Shaping a minibinder for L-threonylcarbamoyladenylate synthase

The binder covers a surface of bacterial L-threonylcarbamoyladenylate synthase where strands offer both hydrophobic and polar side chains, bordered by loops bearing prolines, isoleucines and arginines.

Target sequence: MILAINPDNPQPRLIQQAAEALRKGAVICYPTDTVYGIGCDMFNQKAIKRIHQIKKRPIHQPFSFMCSSLKNVSTYCHVSNMSYRIMKKDLPGPYTFILQAAKLVPKIMLSRQKTVGIRVPDNAICLALIEALGNPMLNTSAIQNPEDPPMSEAYEIEARFGRQVDIIIDGGTIYPEPSSVVSLIDDPPEVLRQGKGDTSHF

Starting minibinder, 76 residues: MMSSSAARRLFRRLYRRAQAGMLDGDYYLLSPEQRRALLQILEDAYEAYEAIGDADDDDDDYFEDIEDMLEFARRQ

Predicted structure:
């Protein structure tokens, strides 16, 4: 099912419809500030396993999750004073920060080192969904094959994933570029991948 | 000659860089140049692991991930 949501002023009724589906274990596709994502409620293990099967990638690679604010990040991760200052400056934004996970994070989300990727996306639909859900969302890129270009439109997402996911959110055209990945595990921070987010200040 | 401590630090750094290339299935979003660099990082991580003279169970767990990522990357 495609659900059209205004990217600048998300309709509360439509956001709540998607959030209720997420609470019931839906796997959904949605636009972000980087690429289209596939996600679910981070605490729904059956939904996480569905996403793992869709993505067909090495078993022990971590997922990332999206929070609506920095307050949520500190609930689910160990955040030093330095890490907090960095994230406060750059988030919301097109960064994935690698942090040590707190005990609350489901083990299926974690690397063998109990690290996890964190996003606070600069996307009104994402922020509204996470807020309405009341839990972080597991987030991964909506791509599964080397031949696929990064997708800009909901109809492209539907053609590839429409039989594998429950809802596809159409938030208009995006211009896909992957996030920048920065590890905050150690001091100083380590830029692991340069993507959309400027990393020159690290 | 690199000490086991230095080899372990290098191995763990290379591991984190490799994992970032695989994060969220983002491998398919990488440019051909980035994929070549990732393959080199994986091969360097393999060599760094072998230089750890006193590898422990944690080192071996990281190495299993390196082997999986390397096998995946070589098939692409």
């Amino acid at each position: 099912m495609i659900l059209a949501i205004n990217p600048d002023n998300p309709q509360p009724r439509l956001i709540q419809q998607a959030a209720e589906a997420l609470r019931k274990g839906a796997v959904i596709c949605y636009p972000t500030d980087t690429v289209y994502g596939i996600g679910c409620d981070m605490f729904n293990q059956k939904a996480i396993k569905r996403i793992h099967q869709i993505k067909k990638r090495p078993i022990h690679q971590p997922f990332s999750f999206m929070c609506s604010s920095l307050k949520n990040v500190s609930t689910y991760c160990h955040v030093s004073n330095m890490s907090y200052r960095i994230m406060k400056k750059d988030l919301p934004g097109p960064y994935t920060f690698i942090l040590q996970a707190a005990k609350l994070v489901p083990k299926i989300m974690l690397s063998r080192q109990k690290t996890v990727g964190i996003r606070v996306p600069d996307n009104a639909i994402c922020l509204a969904l996470i807020e309405a859900l009341g839990n972080p969302m597991l987030n991964t890129s909506a791509i599964q094959n080397p031949e696929d270009p990064p997708m800009s439109e909901a109809y492209e997402i539907e053609a590839r994933f429409g039989r594998q996911v429950d809802i596809i959110i159409d938030g208009g055209t995006i211009y896909p570029e992957p996030s920048s990945v920065v590890s905050l595990i150690d001091d100083p921070p380590e830029v692991l991948r340069q993507g959309k987010g400027d990393t020159s200040h690290f | 000659m690199m000490s086991s401590s230095a080899a372990r630090r290098l191995f763990r750094r290379l591991y984190r860089r490799a994992q970032a290339g695989m994060l969220d299935g983002d491998y398919y979003l990488l440019s051909p140049e980035q994929r070549r660099a990732l393959l080199q990082i994986l091969e360097d991580a393999y060599e760094a692991y072998e230089a750890i003279g006193d590898a422990d169970d944690d080192d071996d767990d990281y190495f299993e991930d390196i082997e999986d990522m390397l096998e995946f990357a070589r098939r692409q």

All structures and binding outcomes here come from computer prediction, and none is measured. Each round alters the reference, meaning the best design so far.

Round one combines R13H and G25Q. Binder Arg13 grazes target Glu190, while loop residue Gly25 lies near target Lys55, Arg57, Thr140, Ser141 and Ile143. Does the variant gain or lose affinity? It is predicted to lose a great deal, and no reliable pose emerges. Glutamine may crowd the loop, but the two changes cannot be judged separately.

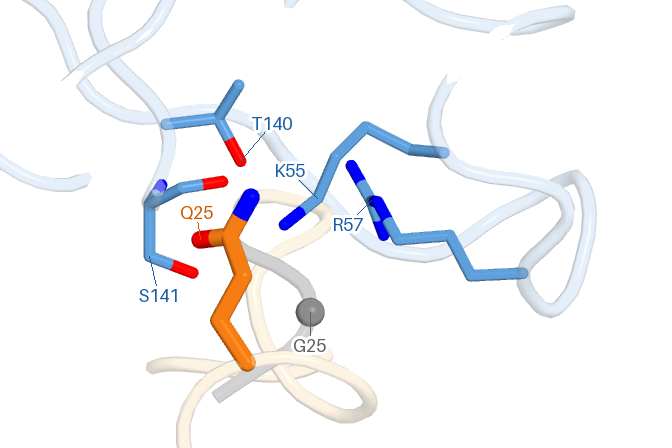
G25Q overlaid on the earlier pose near target Lys55, Arg57, Thr140 and Ser141, with the old residue gray, the new orange and the target blue. These views use one predicted model apiece and draw its polar contacts as dashes; the description keeps to bonds found in a majority of the models.

D26E lengthens a binder loop aspartate that hydrogen-bonds to target Ser141 and forms a salt bridge with target Arg193. Does it bind more tightly? No, predicted binding is far weaker, with no trustworthy placement. Since the charge is conserved, side-chain length probably matters.

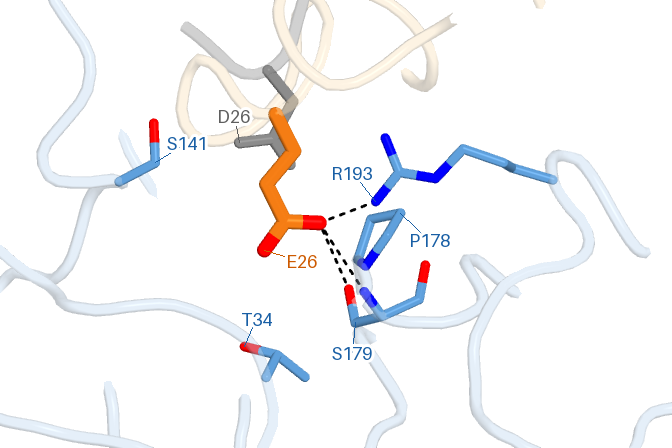
D26E beside target Ser141, Pro178 and Arg193.

Y62F removes the hydroxyl from a tyrosine in the binder's third helix that rests against target Gln113. What is the verdict? Beneficial in the model, so this becomes the reference. Phe62 touches target Arg112 as well as Gln113, suggesting that the plain ring fits better along their side-chain carbons.

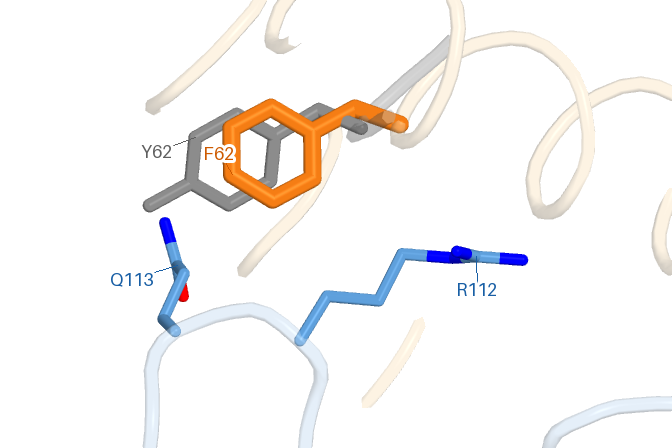
Y62F beside target Arg112 and Gln113.

Y28D replaces a binder loop tyrosine lying across target Ile143, Gln144, Asn145 and Pro146. Does it bind more or less avidly? Less avidly, by prediction. Asp28 retains only Ile143 and Pro146, and contacts elsewhere disappear, including binder Arg17's salt bridge to target Glu190. Reduced coverage of the target loop may contribute.

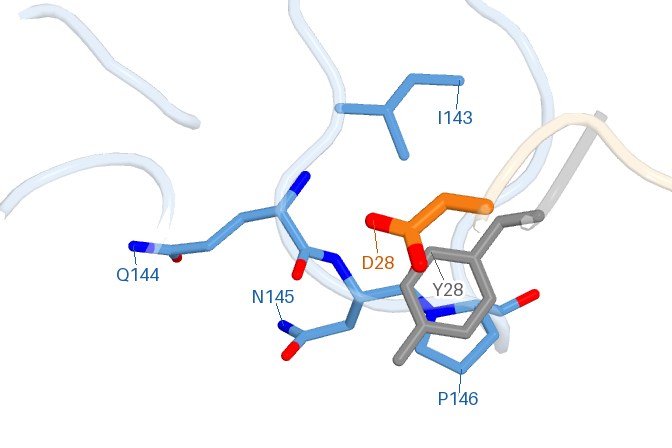
Y28D beside target Ile143, Gln144, Asn145 and Pro146.

D68E extends an aspartate in the binder's third helix that touches target Ile59. Does it deserve priority? Yes, predicted binding rises, and the reference adopts it. Glu68 still touches Ile59, so the contacts leave the gain unexplained.

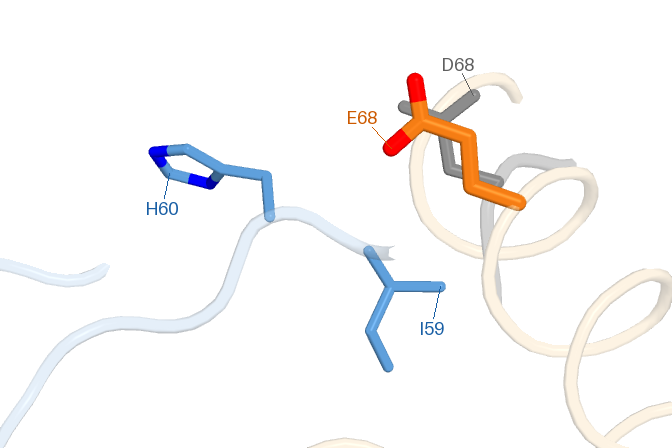
D68E near target Ile59 and His60.

D26E now comes up on the updated reference, where binder Asp26 engages target Ser141, Pro178 and Arg193. Upgrade or downgrade? A large predicted downgrade. Glu26 keeps Pro178 and the Arg193 salt bridge, but hydrogen-bonds to target Ser179 instead of Ser141. The extra carbon seems to carry the carboxylate past its preferred position.

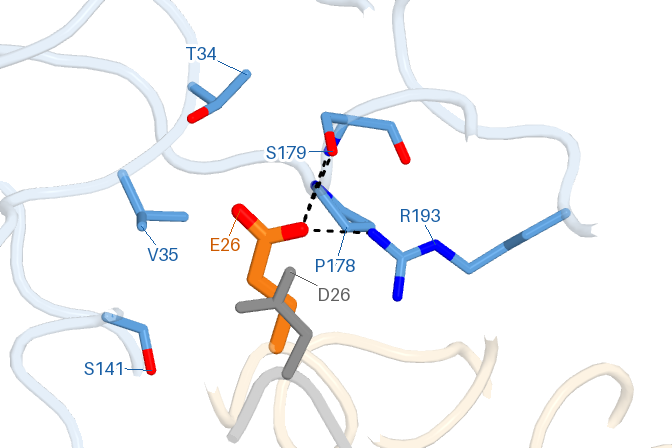
D26E among target Ser141, Pro178, Ser179 and Arg193.

Q76I changes the binder's terminal glutamine, which brushes target Pro146. Is affinity gained or lost? Modelled affinity falls sharply. Ile76 settles against Pro146, and some contacts form elsewhere, but binder Phe62 leaves target Arg112 and binder Gln34 loses its hydrogen bond to the backbone of target Gln194. These exchanges do not clearly explain so large a drop.

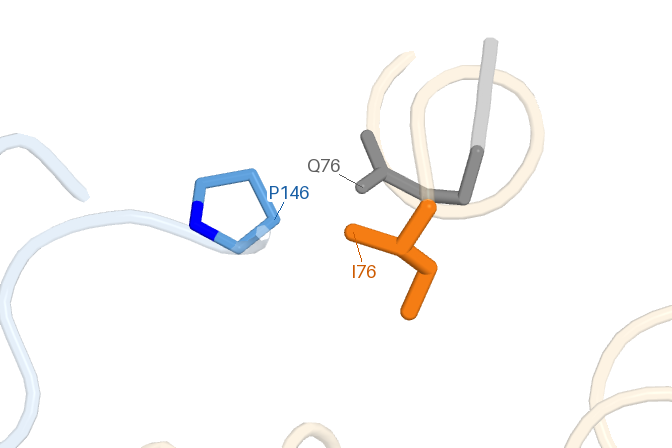
Q76I beside target Pro146.

D26Y puts an aromatic ring where the binder's aspartate meets target Ser141, Pro178 and Arg193. Is binding tighter? No, it is computed to be much weaker, and the pose is uncertain. Tyrosine cannot supply the salt bridge and may also be too bulky.

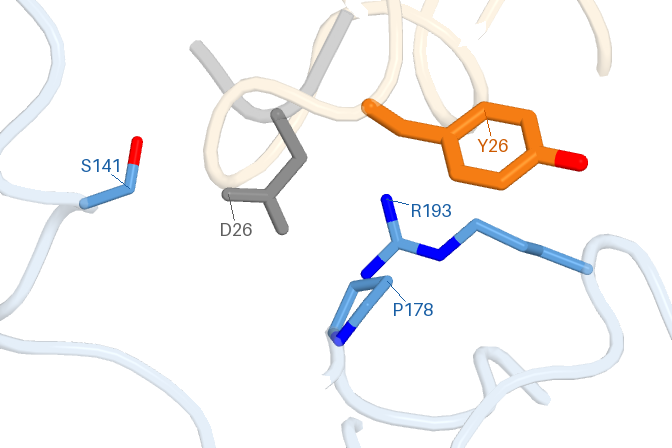
D26Y near target Ser141, Pro178 and Arg193.

L23S swaps a binder loop leucine, seated against target Thr96 and Val181, for a small polar residue. How does it fare? The prediction is strongly detrimental. Ser23 hydrogen-bonds to target Arg193, but the hydrophobic packing vanishes, and neighboring binder Asp24 loses hydrogen bonds to target Ser64 and Ser141. Leucine probably anchors the loop so that these bonds line up.

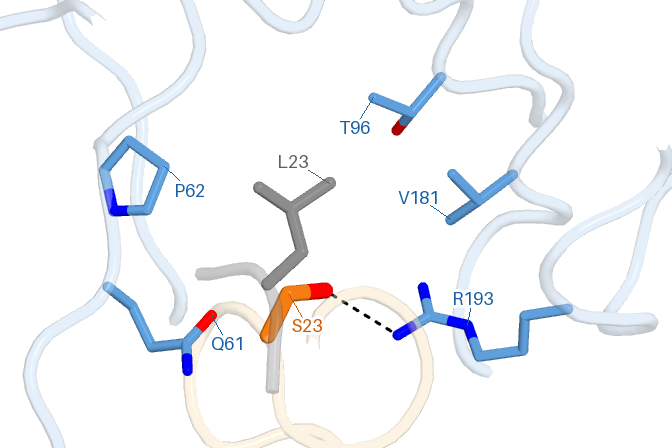
L23S among target Thr96, Val181 and Arg193.

D26S shortens the binder side chain that contacts target Ser141, Pro178 and Arg193. Will it bind more or less avidly? Far less avidly, the model predicts, with no dependable pose. Taken with glutamate and tyrosine, serine suggests that this site needs both aspartate's charge and its length.

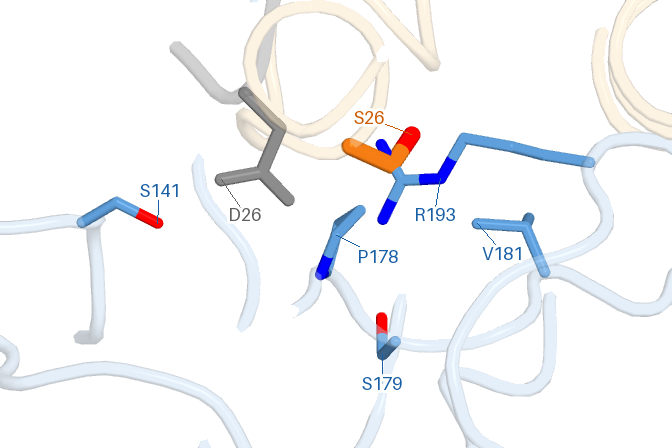
D26S overlaid on the earlier pose near target Ser141, Pro178 and Arg193.

R17F replaces an arginine in the binder's first helix that forms a salt bridge with target Glu190. Is it one to make first? Yes, expected binding improves, and it joins the reference. Phe17 lies against Glu190 and target Leu192. Covering nonpolar surface on this strand is plausibly worth more than a salt bridge that competes with water.

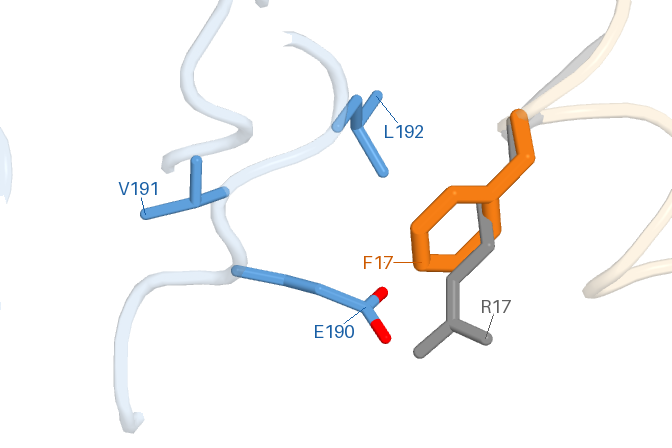
R17F beside target Glu190, Val191 and Leu192.

Y28T puts a short, branched residue where the binder's tyrosine spans target Ile143 through Pro146. Is that a step up or down? A long step down in predicted binding. Thr28 touches target Ile143 and Pro150, the binder shifts, and its Asp24 loses hydrogen bonding to target Ser64. The damage may come from this repositioning as much as from losing the ring.

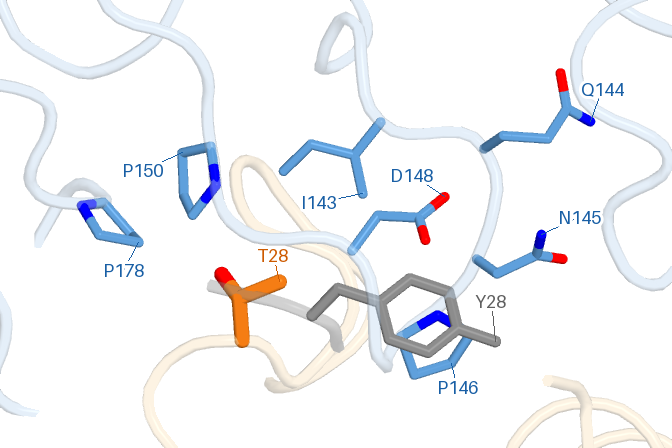
Y28T near target Ile143, Pro146 and Pro150.

R13K keeps the positive charge at a position in the binder's first helix that now forms a salt bridge with target Glu190. Does affinity rise or fall? Neither: predicted affinity is about the same, and the reference keeps arginine. Lys13 only skims Glu190, so that bridge appears to contribute little.

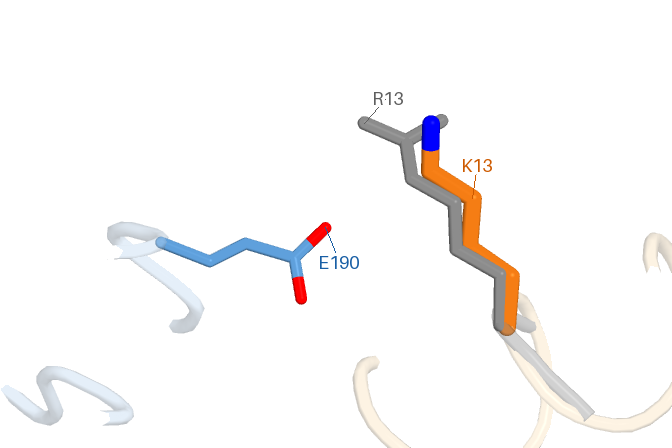
R13K beside target Glu190.

E68I replaces the binder glutamate that, in the current reference, hydrogen-bonds to target His60. Does the variant hold on more tightly? No, computed binding is far weaker. Ile68 presses against target Pro58 and His60, while binder Asp24 loses its bonds to target Ser64. A branched, nonpolar side chain here may disturb the binder's seating.

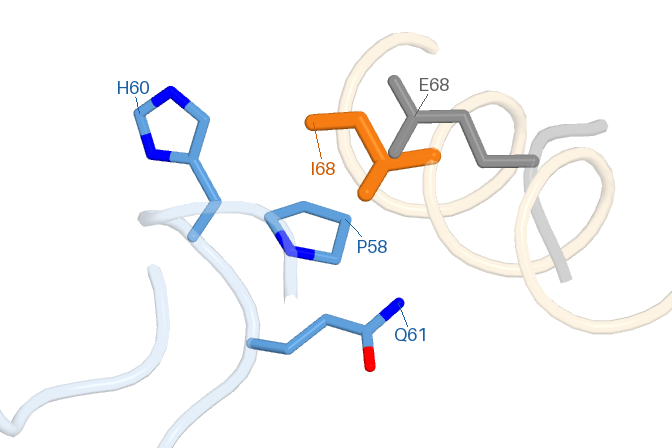
E68I near target Pro58, His60 and Gln61.

D61Y changes an aspartate in the binder's third helix that leans on target Arg112. What is the verdict here? Roughly neutral in the prediction, so Asp61 stays. Tyr61 still touches Arg112, a backbone hydrogen bond forms to it, and binder Glu64 gains a salt bridge with it. Additional contacts evidently need not improve a design.

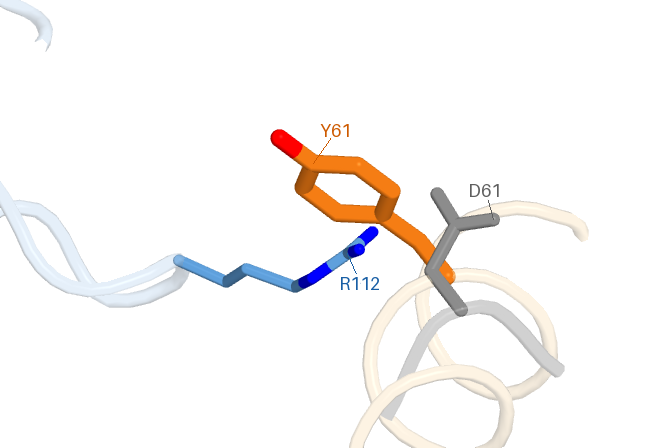
D61Y beside target Arg112.

F62W and D65T arrive together in that helix, where binder Phe62 touches target Arg112 and Gln113, and binder Asp65 forms a salt bridge with Arg112. Is binding more or less avid? Less avid, as modelled. Trp62 keeps both partners, while Thr65 offers Arg112 only a hydrogen bond. The lost charge pairing could be responsible, but so could the larger ring.

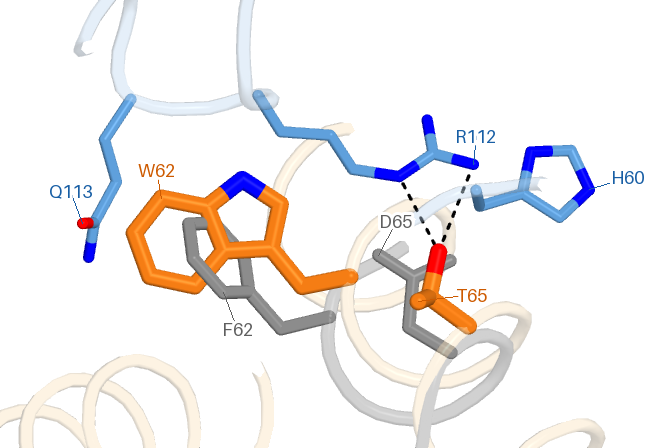
F62W and D65T near target His60, Arg112 and Gln113.

M22F and Y28D alter the binder's first helix and adjoining loop, where Met22 touches target Ile59 and Tyr28 covers target Ile143 through Pro146. Should this pair be prioritized? Yes, predicted binding rises, and both changes enter the reference. Phe22 stays on Ile59, while Asp28 touches Ile143, Asn145 and Pro146 and forms a salt bridge with target Arg57. That bridge is absent when Y28D alone does worse on an earlier reference, so aspartate's value may depend on its surroundings. Neither change can take sole credit.

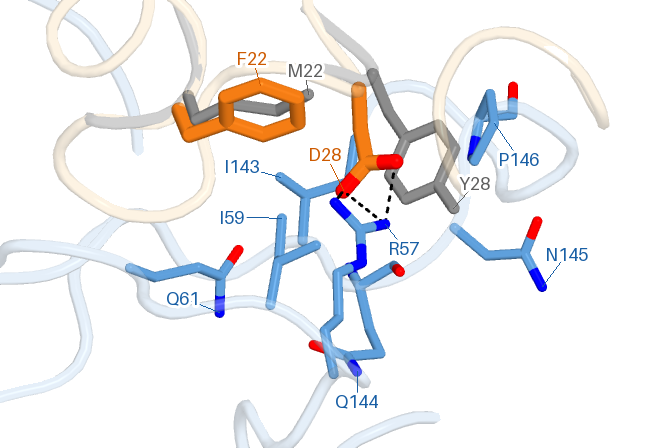
M22F and Y28D among target Arg57, Ile59, Ile143, Asn145 and Pro146.

The best design overall carries R17F, M22F, Y28D, Y62F and D68E. It is predicted to bind far better than the start, with a confidently modelled interface.

Final sequence: MMSSSAARRLFRRLYRFAQAGFLDGDYDLLSPEQRRALLQILEDAYEAYEAIGDADDDDDDFFEDIEEMLEFARRQ

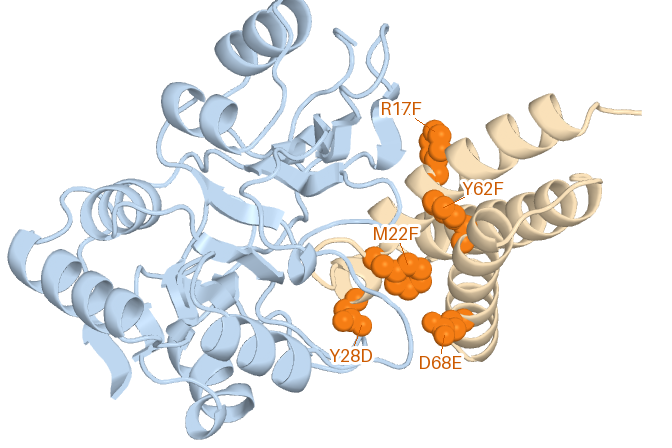
The whole final complex, with the target pale blue, the binder pale orange and the changed side chains as orange spheres.

The predictions favor a binder whose loop pairs a hydrophobic anchor with precisely placed acids. Binder Leu23 sits on target Thr96 and Val181, and binder Asp26 links target Ser141 and Arg193. Binder Asp24 is never varied, but its bonds to target Ser64 vanish in several of the large losses.

Around that loop, the predictions favor phenylalanine at binder position 17, against target Leu192, and at 62, against target Arg112 and Gln113, along with glutamate at 68 near target Ile59 and His60. Binder Phe22 and Asp28 are supported as a pair, and keeping binder Asp65 opposite target Arg112 looks prudent. The changes they most clearly disfavor are resizing or neutralizing binder Asp26, serine at 23, threonine at 28, isoleucine at 68 or 76, and R13H combined with G25Q.